# Designing a minibinder for an L,D-TPase domain protein

The target is an L,D-TPase catalytic domain-containing protein from Candidatus Paracaedibacteraceae.

Target sequence: MNKLLLKRLVILFSLLGFPVYSEETTLKPGSVDRIVVEKSKRRLHLYCGDNVVKTYKVALGKNPIGHKEKEGDSRTPEGAYKISGKNPASQFHKSLRISYPNQQDILRAHQKYVKPGGDIMIHGLGKEFAMIGKMHSVYDWTLGCIAVSNQEMDEIYQLTKVGASIEIKA

Starting binder: GVDIEELVKELKKAIKNGDLEEFVKRIQKKVGVDDPTMQEILLDFLKKFAKKIKGESPEKAKKLIRKKVMQLLAMAKLYKRQ

Co-folded model of the target and the binder:
Amino acid sequence: MNKLLLKRLVILFSLLGFPVYSEETTLKPGSVDRIVVEKSKRRLHLYCGDNVVKTYKVALGKNPIGHKEKEGDSRTPEGAYKISGKNPASQFHKSLRISYPNQQDILRAHQKYVKPGGDIMIHGLGKEFAMIGKMHSVYDWTLGCIAVSNQEMDEIYQLTKVGASIEIKA
Amino acid sequence: GVDIEELVKELKKAIKNGDLEEFVKRIQKKVGVDDPTMQEILLDFLKKFAKKIKGESPEKAKKLIRKKVMQLLAMAKLYKRQ
Repeated sequence: MNKLLLKRLVILFSLLGFPVYSEETTLKPGSVDRIVVEKSKRRLHLYCGDNVVKTYKVALGKNPIGHKEKEGDSRTPEGAYKISGKNPASQFHKSLRISYPNQQDILRAHQKYVKPGGDIMIHGLGKEFAMIGKMHSVYDWTLGCIAVSNQEMDEIYQLTKVGASIEIKA
Repeated sequence: GVDIEELVKELKKAIKNGDLEEFVKRIQKKVGVDDPTMQEILLDFLKKFAKKIKGESPEKAKKLIRKKVMQLLAMAKLYKRQ
């Protein structure tokens, strides 16, 4: 009797929708291994394995449609890359380096007799523009980087490991 | 810039009178930006802001308006520098 009653109580507790408050309040530093950026939606998603753990609204390059083809085109890259480094003391507060250009980008730029560009990052606003906060992303303003507020960049920086994958979709 | 309180008074008047387009043009002129796409985006944003502050006390509305003016100036400056 007691075992059947306990099983029915556990089932009822689950059916009543009591969340098991797994404290999602604390994600471990470096636990994010995959980033997905949806350019058309202006969204950046942080993953731990298969789970989205954070989502941010972002600003893109001033020329936000299409894959980056050359230095100075103000386009944000599209494709598969890696987070190749972290800088805690950027002029833009903090930054994560994206491994643009990859081999394909270099080859295409060479065939067109242009420089592919580089220094594509996820970064904050910096000290001068910190007061803008999340309002910064009402329009695209970068030269090809992916921007968030300084506070959001603190989270992304802390959570993301070097070598994490980043997929930048149209 | 230099005259934040004057811009606060202008935005407050523009919200009351519905003259938000002239206010956006003034911000863009002060920063030296002439971009119709940016103008349209900022105008839409200010219209939503004007709706949001309806029902706020006059004291709170003035504080929110000052913050918005400072943010708009900073945003326009950021866009121009990049």

Every structure and binding outcome here is computed rather than measured.

## Round 1: K67M/A74V

Our template, the best design so far, is the starting binder. Its K67 grazes target M131, and A74 rests against I132. Would K67M/A74V likely compromise its hold?

Prediction: Yes, severely. No reliable bound structure emerges. Branched valine may fit poorly in this helix beside I132, though either substitution could be responsible.

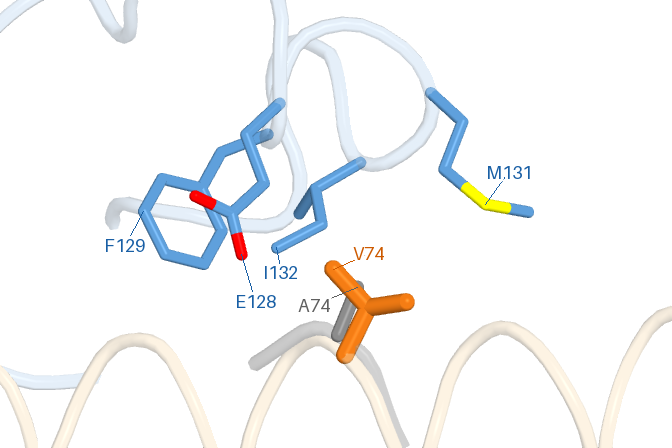
A74V near target F129, M131 and I132, with old side chains gray, new ones orange and target residues blue. Here and below, any dashes link polar atoms that lie close in one sampled model; only those that persist from model to model count as bonds in the text.

## Round 2: K67L/Q82R

Besides K67, this round changes the binder's terminal Q82, which contacts target W141. Does K67L/Q82R make a better binder?

Prediction: No, a worse one. L67 still grazes M131, while R82 leaves W141 and only brushes K62 and L143. Binder I41 and F45 also lose V138, so reduced packing may explain the decline.

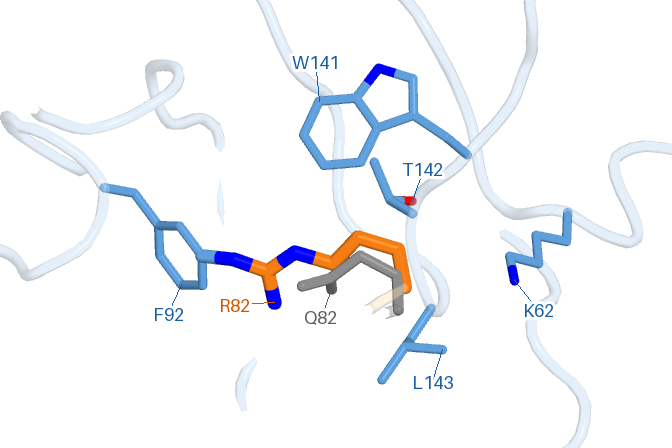
Q82R near target K62, W141 and L143.

## Round 3: Q71K/K77V

Binder Q71 touches target M131 and M135 and hydrogen-bonds to the I132 backbone. K77 forms a salt bridge with E128 and leans on F129. With Q71K/K77V, should we expect improvement?

Prediction: No, expect a steep decline. The binder finds no convincing placement. Valine cannot form the salt bridge, and lysine probably substitutes poorly for glutamine's amide.

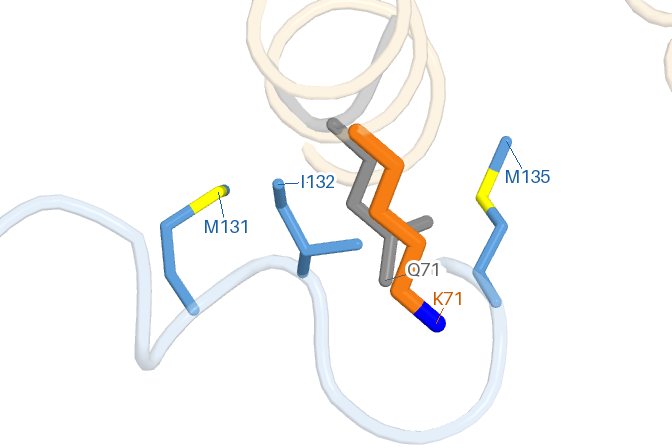
Q71K overlaid on the template's pose, near target M131, I132 and M135.

## Round 4: M75S/A76W

Binder M75 contacts target I132, M135 and Y139, while A76 just reaches Y139. What does M75S/A76W do to the interaction?

Prediction: Nothing notable; it holds, and the template stays. S75 keeps only Y139, which W76 also contacts. The large ring may compensate for the lost methionine packing.

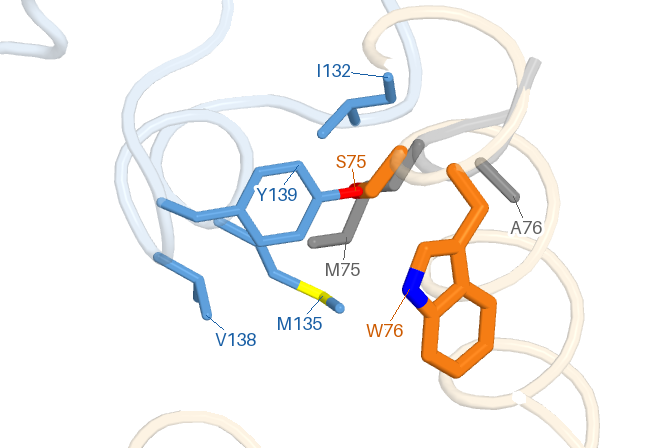
M75S/A76W near target I132, M135 and Y139.

## Round 5: L78W/Y79W

Binder L78 nestles among target F129, I132 and W141. Y79 touches K62, Y139 and W141, and makes a backbone hydrogen bond with K62. Would L78W/Y79W likely compromise the hold?

Prediction: Yes, badly. No dependable complex results. Tryptophan suits greasy surfaces, but these neighboring positions may lack room for so much bulk.

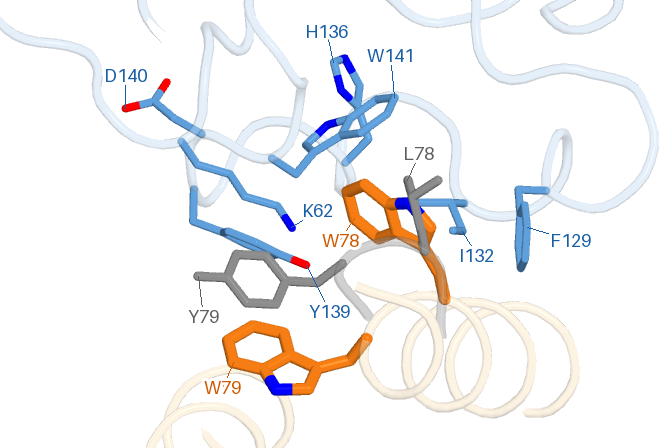
L78W/Y79W near target K62, F129, Y139 and W141.

## Round 6: I27L/Q28M

Binder I27 and Q28, in the second helix, make no lasting target contact. Does I27L/Q28M make a better binder?

Prediction: No, it is about the same, and the template stays. Neither replacement engages the target, which probably explains the indifference.

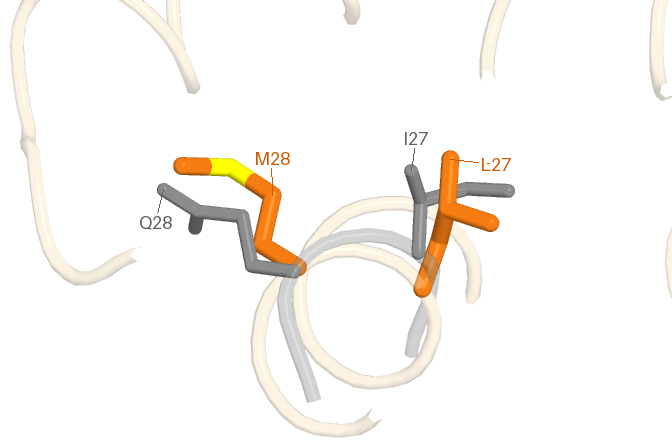
I27L/Q28M, with no target residue close enough to draw.

## Round 7: F45Y/L78G

Binder F45 lies against target M135 and V138, and L78 against F129, I132 and W141. With F45Y/L78G, should we expect improvement?

Prediction: No, expect a large decline. The binding mode becomes uncertain. Glycine removes leucine's hydrophobic side chain and tends to destabilize helices, a plausible cause, although tyrosine's added hydroxyl could contribute.

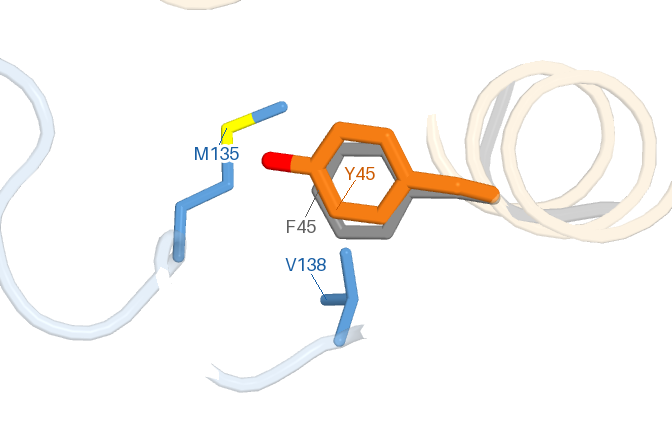
F45Y overlaid on the template's pose, near target M135 and V138.

## Round 8: L78Y/R81Q

Binder R81 pairs with target E128 and shares F129 with L78. What does L78Y/R81Q do to the interaction?

Prediction: It loosens greatly, leaving no credible bound arrangement. Glutamine lacks the charge for E128. Larger and smaller residues at 78 have both fared badly, suggesting leucine fits closely, though each came with another substitution.

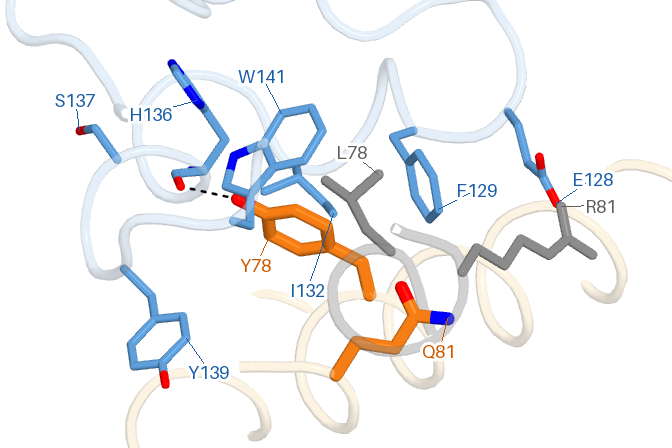
L78Y/R81Q near target E128, F129, I132 and W141.

## Round 9: F45A/L73A

Binder F45 covers target M135 and V138, whereas L73 has no stable target contact. Would F45A/L73A likely compromise the hold?

Prediction: Unlikely; the hold should tighten, and this becomes the template. A45 only skims V138, and A73 stays clear. Binder M38 gains D140 while M70 loses M131. These contacts hardly explain the gain; smaller side chains perhaps let the helices settle differently.

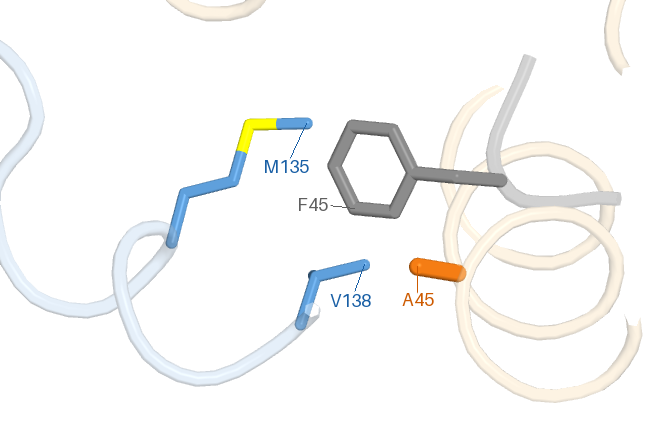
F45A near target M135 and V138.

## Round 10: Q71E/K77F

Binder Q71 now hydrogen-bonds to the backbone of target M131 and I132, and K77 still pairs with E128. Does Q71E/K77F make a better binder?

Prediction: No, a far worse one. Its position on the target is unresolved. Charged glutamate cannot donate hydrogen bonds as glutamine does, and phenylalanine cannot form a salt bridge; both losses may matter.

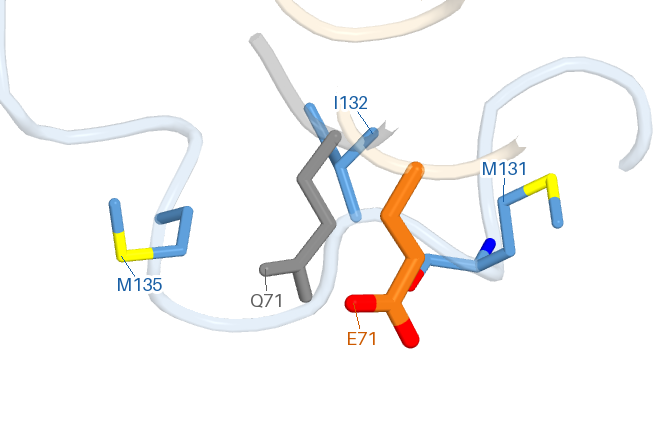
Q71E near target M131, I132 and M135.

## Round 11: M38L/L42Q

Binder M38 touches target Y139 and D140, and L42 touches V138. With M38L/L42Q, should we expect improvement?

Prediction: No, expect no meaningful change, so the template stays. L38 keeps only Y139, and Q42 disengages. New contacts, including binder I41 with Y139 and A74 with M131, may offset the losses.

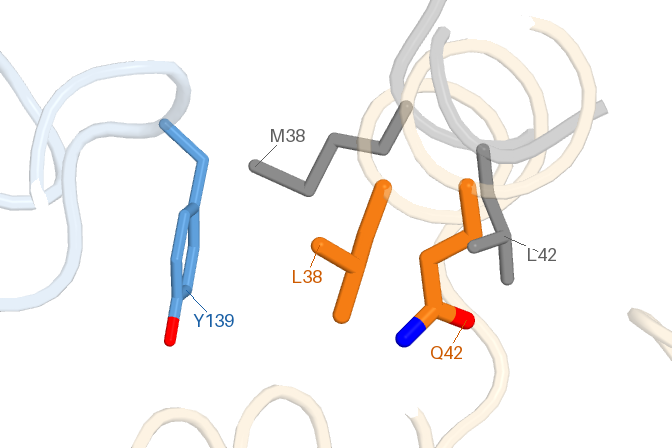
M38L/L42Q near target Y139, with the old binder overlaid on the new pose.

## Round 12: M75I/R81W

Binder M75 spans target I132, M135, H136 and Y139, while R81 pairs with E128. What does M75I/R81W do to the interaction?

Prediction: It loosens considerably. I75 trades H136 for V138, and W81 keeps F129 but loses the salt bridge. That lost charge pairing is a likely cause, though isoleucine's branching may also strain the helix.

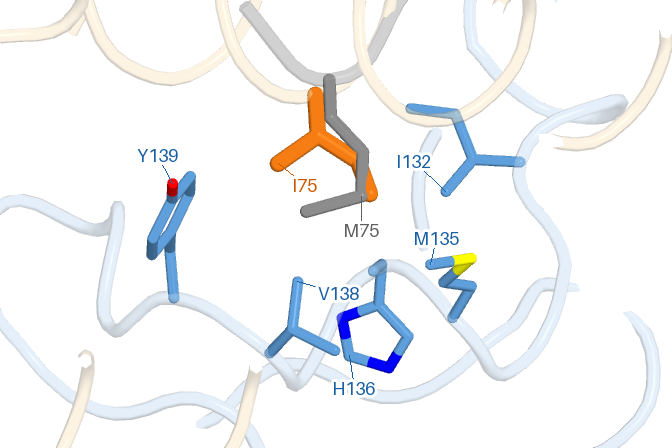
M75I near target I132, M135, H136, V138 and Y139.

## Round 13: Q71E/A74E

Binder Q71 bonds to the target backbone at M131 and I132, and A74 adjoins I132. Would Q71E/A74E likely compromise the hold?

Prediction: Yes, it would likely weaken. E71 retains only M135, losing the hydrogen bonds. E74 reaches M131 and I132, but acidic groups probably suit this hydrophobic patch poorly.

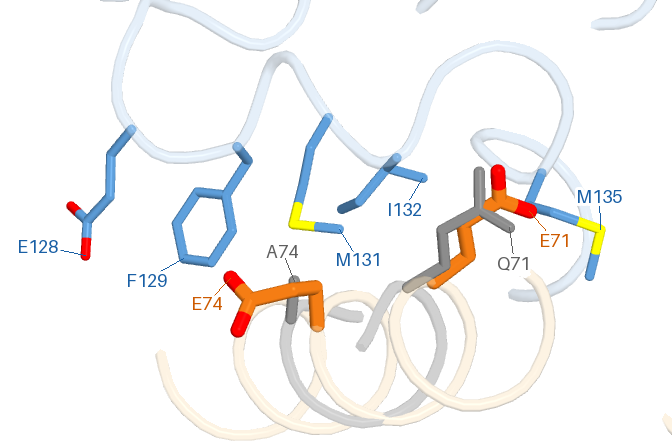
Q71E/A74E near target M131, I132 and M135.

## Round 14: L42A/M75L

Binder L42 contacts target V138, and M75 stretches across I132, M135, H136 and Y139. Does L42A/M75L make a better binder?

Prediction: No, a worse one. A42 detaches, and L75 gains V138 but loses I132 and H136. Binder K68 and L72 also leave M135. Thinner packing overall may be responsible, since serine at 75 was tolerated alongside W76.

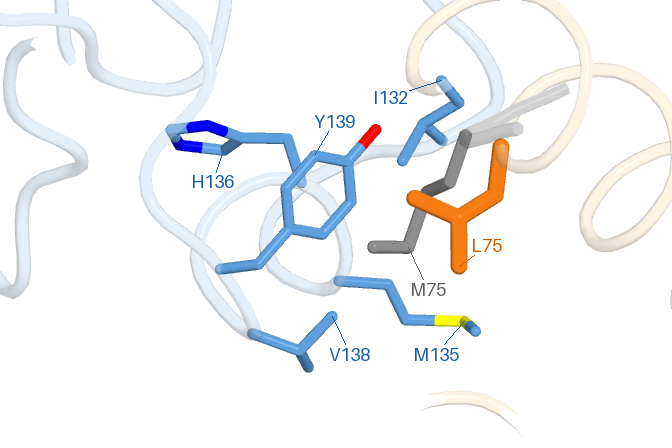
M75L near target I132, M135, H136, V138 and Y139.

## Round 15: A74L/Q82N

Binder A74 meets target I132, and Q82 meets W141. With A74L/Q82N, should we expect improvement?

Prediction: No, expect little change; the template stays. L74 adds F129 and M131, while N82 adds L143 and a backbone hydrogen bond with K62. Position 74 apparently has room for leucine, but extra contacts do not guarantee a gain.

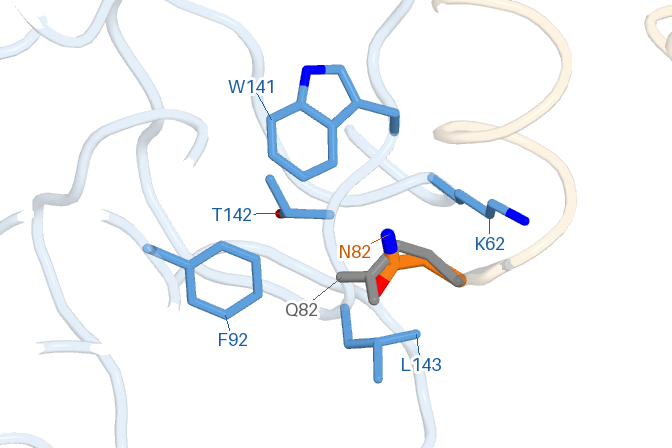
Q82N near target K62, W141 and L143.

## Round 16: A74D/R81A

Binder A74 borders target I132, while R81 engages E128 and F129. What does A74D/R81A do to the interaction?

Prediction: It loosens. D74 still touches I132, but A81 contacts nothing consistently. Placing a charge against a hydrophobic residue and removing a salt bridge could each be costly.

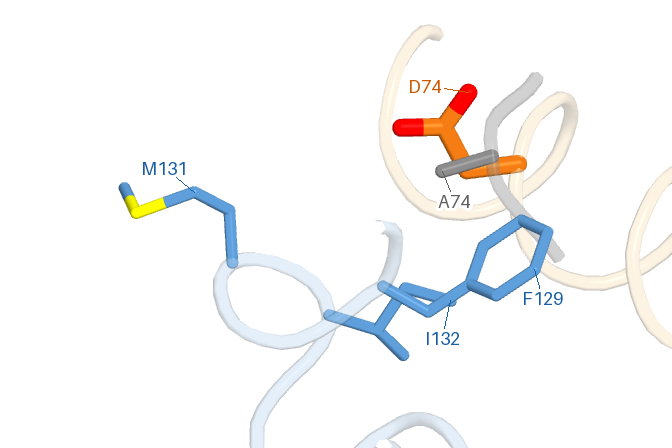
A74D near target F129, M131 and I132.

## Round 17: I41A/L42H

Binder I41 and L42 both lean on target V138. Would I41A/L42H likely compromise the hold?

Prediction: Unlikely; it should tighten, and this becomes the template. Both replacements keep V138, and H42 adds Y139. Binder A45 gains M135 as K68 and L72 lose it. Histidine's ring may suit the neighboring tyrosine, though its effect cannot be separated from I41A.

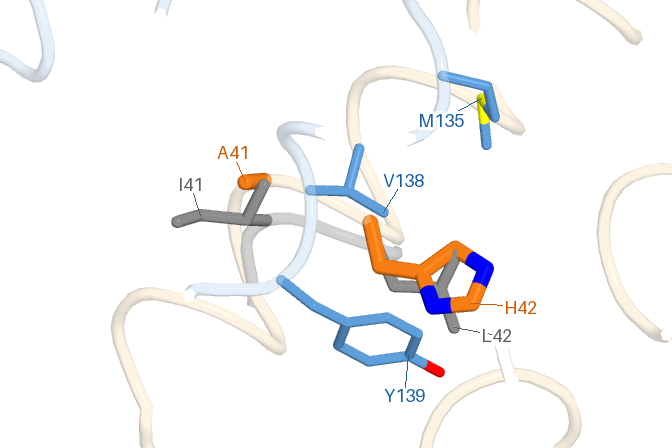
I41A/L42H near target M135, V138 and Y139.

## Round 18: K68R/V69A

Binder K68 only grazes target M135, and V69 has no persistent target contact. Does K68R/V69A make a better binder?

Prediction: Yes, it does, and it becomes the template. R68 still only grazes M135, and A69 stays clear. Binder M70 regains M131 and L72 regains M135, while A45 loses M135. The benefit seems indirect, perhaps because alanine favors a helix more than valine does.

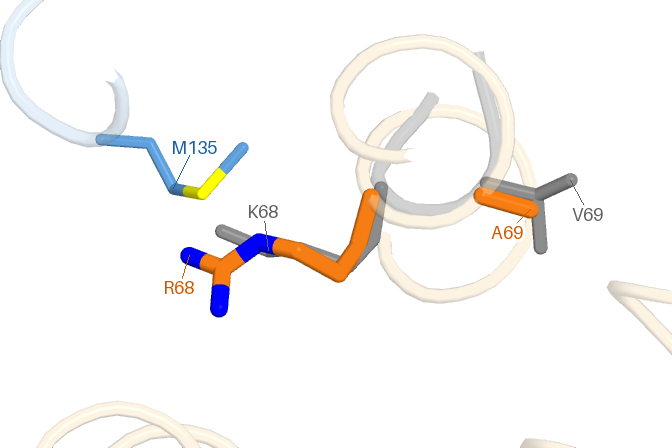
K68R/V69A near target M135.

## The resulting design

The best design comes from round 18 and carries I41A/L42H/F45A/K68R/V69A/L73A. It is predicted to bind far better than the starting binder, with a confidently modelled interface where binder H42 hydrogen-bonds to target Y139 and Q28 also touches that ring.

Final binder: GVDIEELVKELKKAIKNGDLEEFVKRIQKKVGVDDPTMQEAHLDALKKFAKKIKGESPEKAKKLIRKRAMQLAAMAKLYKRQ

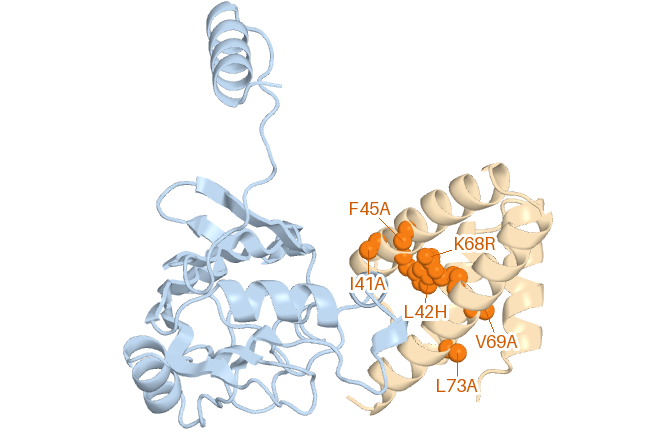
The whole final complex, with the target pale blue, the binder pale orange and side chains that differ from the start as orange spheres.

## What does this target want?

The predictions favor an interface carried by the binder's fourth helix, with hydrophobic side chains flanked by polar anchors. Methionine at 75, leucine at 78 and tyrosine at 79 cover the target surface around F129, I132, M135, Y139 and W141, supported by M70 and L72. Glutamine at 71 bonds to the target backbone, and the positive K77 and R81 pair with target E128. Position 74 accepts alanine or leucine.

In the third helix, the predictions favor histidine at 42 and retain methionine at 38, both beside target Y139. Alanines at binder 41, 45, 69 and 73 and arginine at 68 accompany the gains, though paired substitutions leave individual credit uncertain.

The same comparisons argue against charge at binder 71, acids at 74, aromatic residues or glycine at 78, and losing the positive charge at 77 or 81.